The site on 7,8-dihydroneopterin aldolase from Syntrophomonadaceae poses a mixed chemical problem. Its strands and loops place prolines and a methionine, which offer nonpolar surface, beside glutamates and glutamines, which need water or a polar partner. A binder has to cover the first group without stranding the second.

Target sequence: MDSIILKGLEFMACHGVLPQEKSEPQPFIVDAHLYLDLRAAAVSDDLARGVDYSQVYQSIEAVVQGSTFNLIETLAENIARRILEEYPVEAAAITVKKPQAPMPGPFQYAGVHIFRERS

Starting minibinder: MTVDERYEELAAAFRAYGLEKLFRNLERIYEQYRASPSEAREDQLARLLRMYERFFERQVARREAAR

Predicted starting complex, target first:
């Protein structure tokens, strides 16, 4: 299935279970794949027949920075829900990466990947 | 430039712009690196420094665009 891809979106935000994570921003990286048939937009060369990925960026930013969640699973779920509510897409795949997750040793990131279909 | 020099320079920049709260979590990562240095912790810190540097540049650009 065709998709629109937003990869490597970087945000400074507060998410996590620890008290300092709720008040002290840290980096999060979001990837989003929006699944829809792209032919109508592609054939017409008309943005009105497609999905504006700059608006999708703003929708994601609003979720990431508009709340403080305990779990990155919850953050990813809320991003997917917002996308499916606001855009005429059949499904969304969301990855959230947390490079400063509290861990006993060094690592690149902790992350989640979810897939949600329009119900 | 070493990760220590990059960290100190960036920390000073954040303080000068009144953005201290935004780097407290990076400060904890830096303290972990200093307490138990390793190649893996240095690599972690270097990646995070690049992310914070990009964030700082965006903050400066936003302030200049708002003038």
């Amino acid at each position: 299935m065709d998709s629109i891809i937003l990869k490597g979106l970087e945000f400074m935000a507060c998410h996590g279970v620890l008290p300092q994570e709720k008040s002290e921003p840290q980096p999060f990286i979001v990837d989003a794949h929006l699944y829809l048939d792209l032919r109508a937009a592609a054939v017409s060369d008309d943005l009105a027949r497609g999905v504006d990925y700059s608006q999708v960026y703003q929708s994601i930013e609003a979720v990431v920075q508009g709340s403080t969640f305990n779990l990155i699973e919850t953050l990813a779920e809320n991003i997917a829900r917002r996308i499916l509510e606001e855009y005429p897409v059949e499904a969304a795949a969301i990855t959230v990466k947390k490079p400063q997750a509290p861990m006993p040793g060094p690592f690149q990131y902790a992350g989640v990947h979810i897939f949600r279909e329009r119900s | 430039m070493t990760v220590d020099e990059r960290y100190e320079e960036l920390a000073a920049a954040f303080r000068a712009y009144g953005l201290e709260k935004l780097f407290r979590n990076l400060e904890r990562i830096y303290e972990q690196y200093r307490a138990s240095p390793s190649e893996a912790r240095e690599d972690q810190l270097a990646r995070l420094l690049r992310m914070y540097e990009r964030f700082f540049e965006r903050q400066v650009a936003r302030r200049e665009a708002a003038r």

All structures here are computed, and each change in binding is a prediction rather than a measurement. The binder meets the target through its second and third helices. Each step edits the template, meaning the best design so far, and is judged against it.

## Step 1: position 41

The edit p.Arg41Trp replaces a helix 3 arginine that rests on the target's Pro106. Predicted binding is essentially unchanged, and the template stays. The indole covers target Gly105 as well as Pro106, and binder Gln44 picks up backbone hydrogen bonds to target Pro99 and Phe107, but these additions bring no evident benefit.

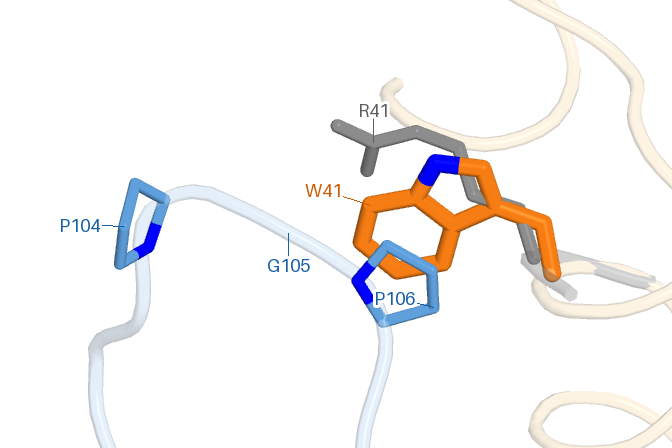
The p.Arg41Trp edit beside Pro104, Gly105 and Pro106, with the old side chain gray, the new one orange and target residues blue. Here and below, any dashes link polar atoms that lie close in one sampled model; the text goes by what most predictions agree on, which may be fewer bonds.

## Step 2: position 25

In helix 2, Asn25 hydrogen-bonds to the backbone of target Glu24 and Pro25 and lies against Gln26. With p.Asn25Ser, the design is expected to be a stronger binder, and it becomes the template. Serine keeps the Pro25 bond and the Gln26 contact while giving up the Glu24 bond. Since contacts are lost overall, the gain may come from a smaller polar group fitting more comfortably against the loop.

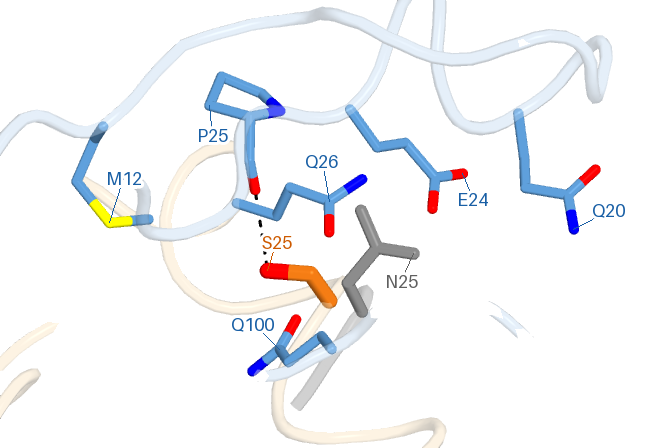
The p.Asn25Ser edit among target Glu24, Pro25, Gln26 and Gln100.

## Step 3: position 44

Binder Gln44, in helix 3, only grazes target Pro99, Pro106 and Phe107, and p.Gln44Met swaps its amide for a thioether. The prediction hardly moves, so glutamine remains. Methionine does settle against Pro106 and Phe107, but added nonpolar contact on this loop again seems to be worth little.

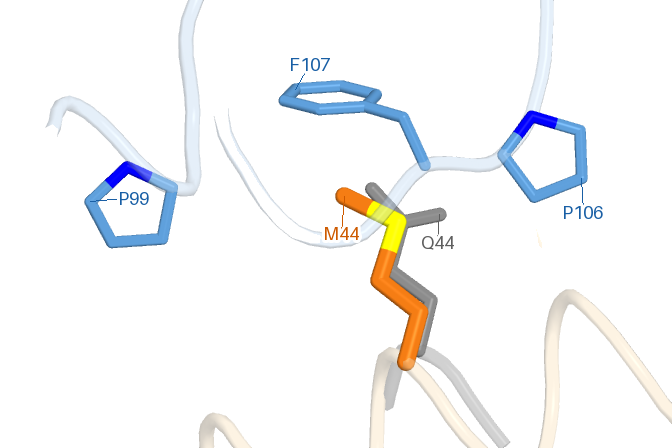
The p.Gln44Met edit near target Pro99, Pro106 and Phe107.

## Step 4: position 51

Next, p.Met51Ile alters a helix 3 residue that spans target Glu10, Pro27, Ile29 and Pro99. A stronger binder is expected, and the edit is carried forward. Isoleucine reaches only Glu10 and Pro27, while binder Ser25 trades its Gln26 contact for a hydrogen bond to target Gln100. A compact, branched side chain has less flexibility to lose on binding, which may outweigh its shorter reach.

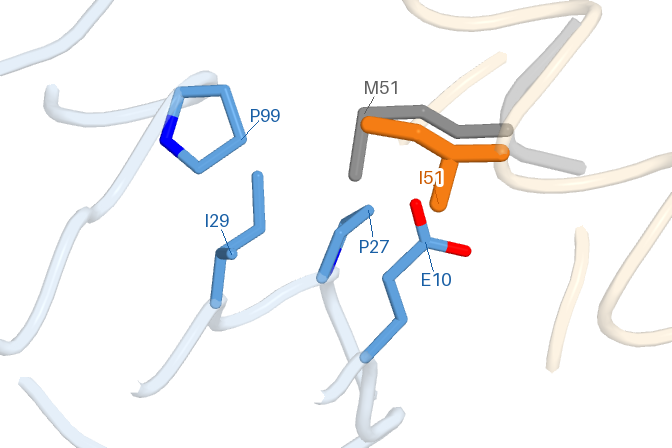
The p.Met51Ile edit with target Glu10, Pro27, Ile29 and Pro99.

## Step 5: positions 25 and 55

Here p.Ser25Asn is paired with p.Phe55Met. The serine bonds to target Gln100 and the Pro25 backbone, and the helix 3 phenylalanine lies on target Met12. This design is expected to be a much weaker binder and is set aside. Asn25 recovers the Glu24 backbone but loses Gln100, and Met55 touches Glu10 and Met12. Asparagine fared worse than serine before, though losing the aromatic ring may also contribute.

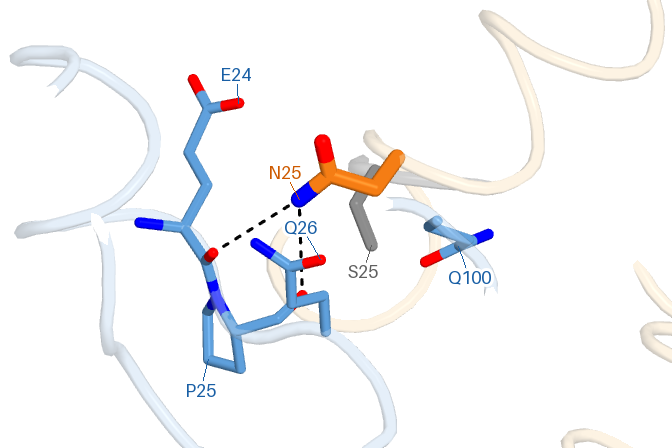
The p.Ser25Asn edit beside target Glu24, Pro25, Gln26 and Gln100.

## Step 6: position 25

On its own, p.Ser25Tyr puts a phenol in place of the small side chain that bonds to target Pro25 and Gln100. The expectation is a far weaker binder, so serine stays. The model finds no reliable placement for the binder, leaving no contacts to interpret. Most likely the ring is too large for the space between the target's loops.

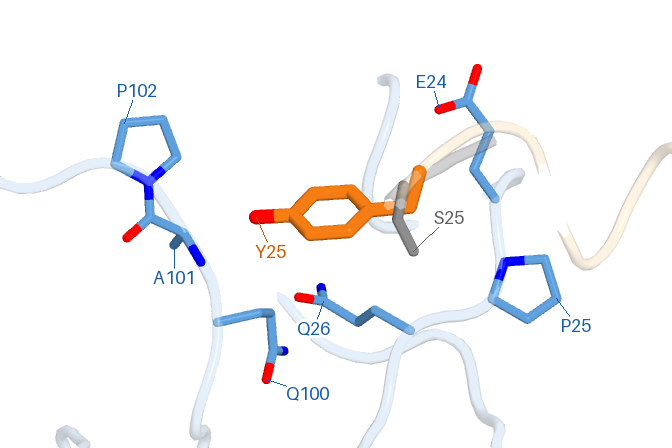
The p.Ser25Tyr edit with target Glu24, Pro25, Gln26 and Gln100.

## Step 7: positions 25, 47 and 54

This step combines p.Ser25Met, p.Arg47Gln and p.Arg54His. Ser25 bonds to target Pro25 and Gln100. In helix 3, Arg47 bonds to the target's Phe107 backbone and leans on Gln108, while Arg54 forms a salt bridge with Glu10. Predicted binding falls steeply, and none of the edits is kept.

The binder shifts on the target: Met25 meets Gln100, Gln47 turns to Glu10 and Ile29, and His54 has no lasting partner. Extra bulk at 25 and the loss of the arginines are all plausible causes, and they cannot be separated here.

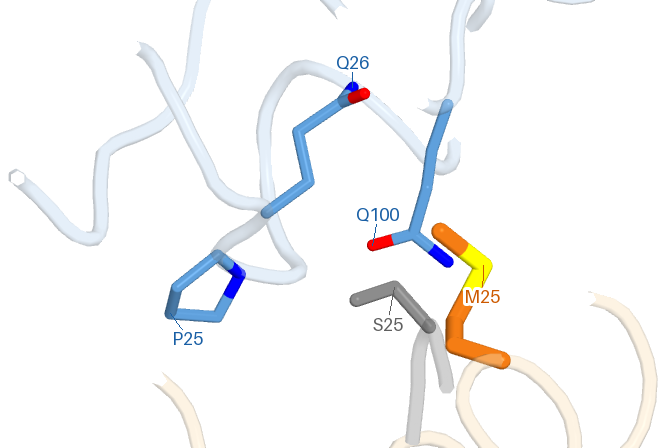
The p.Ser25Met edit near target Pro25, Gln26 and Gln100.

## Step 8: positions 24 and 48

The edits p.Arg24Lys and p.Leu48Asn change a helix 2 arginine lying against target Glu24 and a helix 3 leucine covering Pro99 and Gln100. Together they give what is expected to be a stronger binder, now the template. Lysine keeps the Glu24 contact, and Asn48 hydrogen-bonds to Gln100 as well as packing against it. Binder Ser25 regains Gln26 but releases the Pro25 backbone. Giving the glutamine an amide partner is an attractive explanation, although neither edit is tested alone.

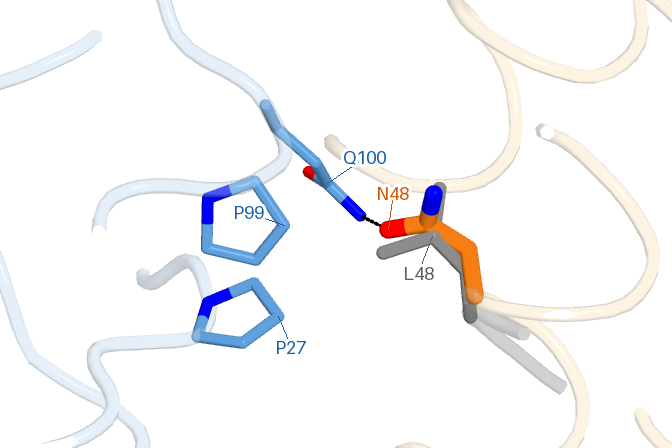
The p.Leu48Asn edit with target Pro27, Pro99 and Gln100.

## Step 9: position 63

Toward the end of helix 3, p.Arg63Met replaces a residue with no persistent target contact. The design is expected to bind about as well as the template, which is retained. Methionine finds no partner either, consistent with a position outside the interface.

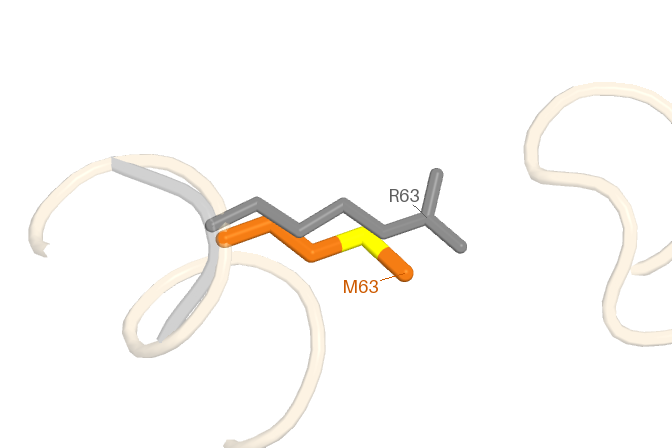
The p.Arg63Met edit, with no target residue close enough to be drawn.

## Step 10: position 26

Binder Leu26, in helix 2, just brushes target Gln100, and p.Leu26Ile moves its branch point. The computed result is a tie, and leucine stays. Isoleucine is equally marginal at Gln100. Elsewhere, binder Ser25, Arg28 and Arg58 gain bonds to the target backbone while Arg28 loses its Glu24 salt bridge, changes that may roughly cancel.

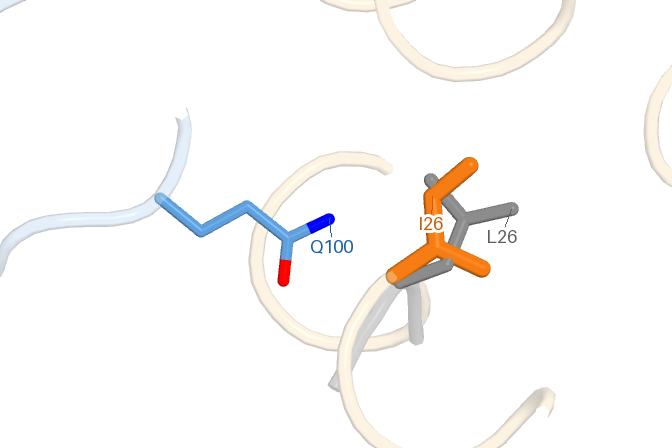
The p.Leu26Ile edit beside target Gln100.

## Step 11: positions 22, 29 and 56

Now p.Leu22Tyr, p.Ile29Leu and p.Phe56Leu arrive together. In helix 2, Leu22 sits on target Pro25 and Ile29 on Gln100; Phe56, in helix 3, makes no regular contact. The combination is expected to be a stronger binder and takes over as the template.

Tyr22 spans target Pro25 and Met12, Leu29 eases away from Gln100, and Leu56 remains off the interface. Binder Arg28 gains contact with target Gln20, and Arg62 a salt bridge to Glu61. An aromatic face suits proline and methionine, so tyrosine is a plausible contributor, but the credit belongs to the set.

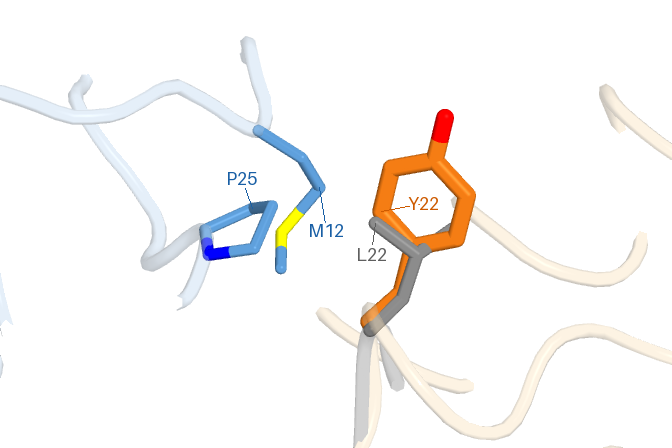
The p.Leu22Tyr edit with target Met12 and Pro25.

## Step 12: positions 40 and 44

Both p.Ala40Tyr and p.Gln44Trp enlarge helix 3 residues that now rest on target Pro106. A much weaker binder is the expected result, and the template stands. Tyr40 stays on Pro106, and Trp44 reaches Phe107 and the Pro99 backbone, but binder Arg41 loses its hold on Gly105 and Pro106. Together the rings probably crowd this loop.

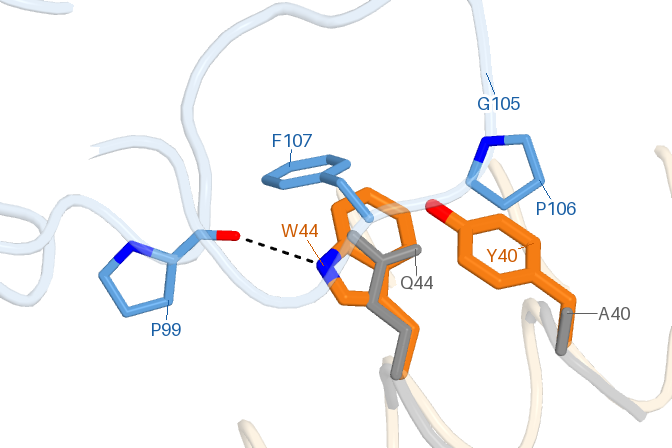
The p.Gln44Trp and p.Ala40Tyr edits near target Pro99, Gly105, Pro106 and Phe107.

## Step 13: position 54

The single edit p.Arg54Leu changes a binder arginine that pairs with target Glu10. The design is expected to be a weaker binder, so arginine is kept. Leucine scarcely reaches the glutamate and cannot balance its charge. With nothing else edited, this is good evidence that the salt bridge matters in the model.

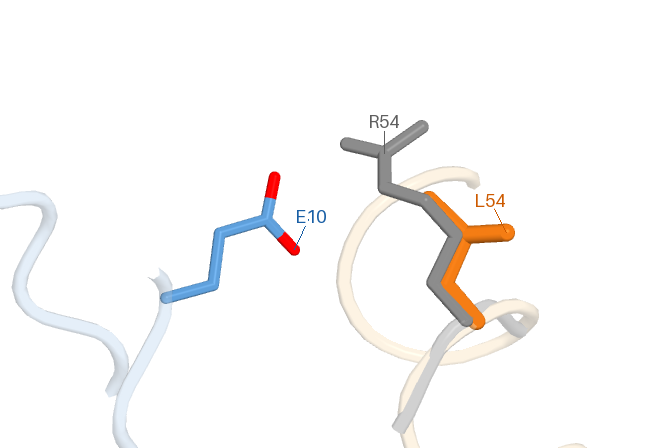
The p.Arg54Leu edit beside target Glu10.

## Step 14: positions 29, 40 and 58

The edits are p.Leu29Val, p.Ala40His and p.Arg58Ala. Leu29 skims target Gln100, Ala40 touches Pro106, and Arg58 in helix 3 is by now also paired with Glu10. Binding is predicted to weaken, and all are dropped. Val29 contacts Gln100 and His40 stays on Pro106, while binder Gln44 leaves that proline and Ala58 loses the target altogether. The missing salt bridge is a reasonable suspect, as is bulk at 40.

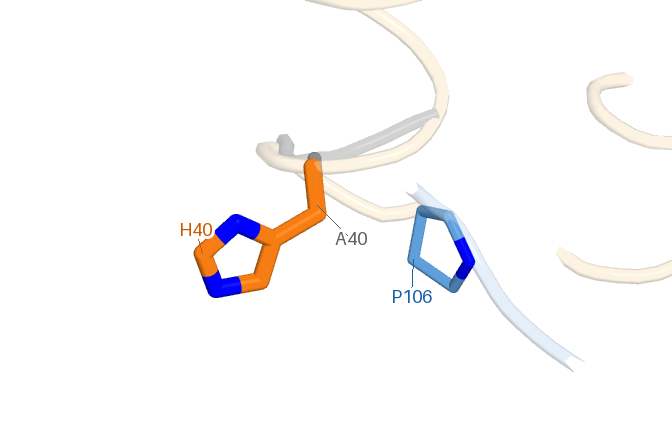
The p.Ala40His edit beside target Pro106.

## Step 15: positions 52 and 54

In helix 3, p.Tyr52Leu accompanies p.Arg54Tyr. Tyr52 covers target Met12 and Pro27 and hydrogen-bonds to Gln100, while Arg54 pairs with Glu10. The pair is expected to make a far weaker binder and is not adopted. Leu52 retains only Met12, Tyr54 hardly meets Glu10, and binder Arg58 loses its salt bridge too. The drop exceeds that for p.Arg54Leu, suggesting a role for Tyr52, though the different replacement at 54 clouds the comparison.

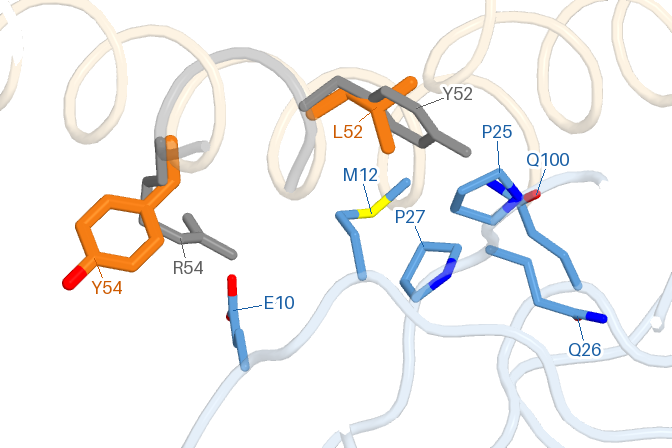
The p.Tyr52Leu and p.Arg54Tyr edits with target Glu10, Met12, Pro27 and Gln100.

## Step 16: positions 22, 25 and 40

This variant carries p.Tyr22Gly, p.Ser25Tyr and p.Ala40Phe. The old residues contact target Met12 and Pro25, Gln26 and Gln100, and Pro106, respectively. Expected binding is much weaker, leaving the template in place. No trustworthy arrangement of the complex emerges. Tyrosine at 25 had that effect alone, so little can be inferred about the other edits.

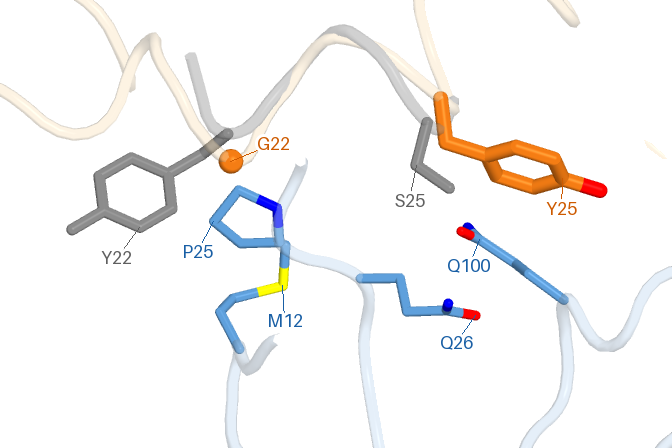
The p.Ser25Tyr and p.Tyr22Gly edits near target Met12, Pro25, Gln26 and Gln100.

## Step 17: position 40

With p.Ala40Gly, the binder gives up the methyl group that touches target Pro106. Neither a stronger nor a weaker binder is expected, and alanine stays. Glycine makes only glancing contact with the proline, so the methyl apparently contributes little.

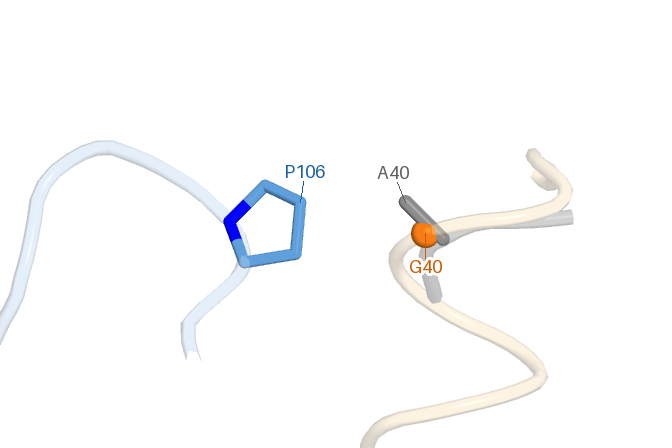
The p.Ala40Gly edit beside target Pro106.

## What this target wants

The best design is the template from step 11, carrying p.Leu22Tyr, p.Arg24Lys, p.Asn25Ser, p.Ile29Leu, p.Leu48Asn, p.Met51Ile and p.Phe56Leu. It is expected to be a much stronger binder than the starting design, and its interface is modelled with confidence.

Final sequence: MTVDERYEELAAAFRAYGLEKYFKSLERLYEQYRASPSEAREDQLARNLRIYERFLERQVARREAAR

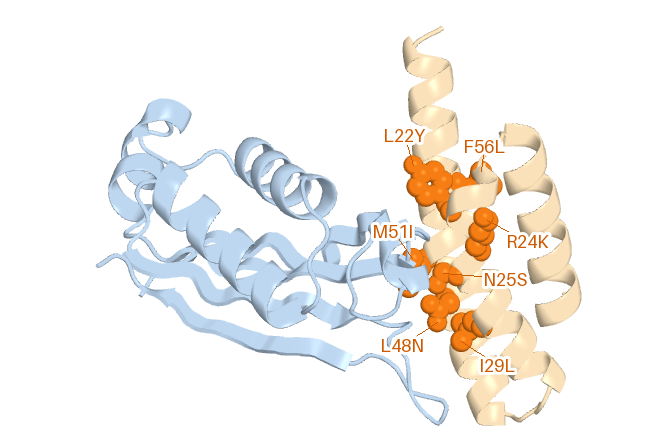
The whole final complex, with the target pale blue, the binder pale orange and side chains that differ from the start as orange spheres.

The predictions favor nonpolar cover for target Met12, Pro25 and Pro27, supplied by aromatic rings at binder positions 22, 52 and 55 and a compact isoleucine at 51. Of these, only the isoleucine is tested alone. Target Gln100 is best surrounded by hydrogen-bond partners, here binder Ser25, Asn48 and Tyr52, and position 25 should stay small and polar.

They also favor positive charge opposite the target's glutamates, most clearly binder Arg54 at Glu10. Binder Arg58 joins it there, Arg28 pairs with Glu24 and Arg62 with Glu61, and Arg47 holds the target's Phe107 backbone, though their individual worth is unresolved.

The things to avoid are bulk at binder position 25, uncharged replacements for Arg54 and, less certainly, rings at 40, which appear only in combinations predicted to bind more weakly. Extra nonpolar contact with the target's Pro106 loop from position 41 or 44 alone brings no predicted gain.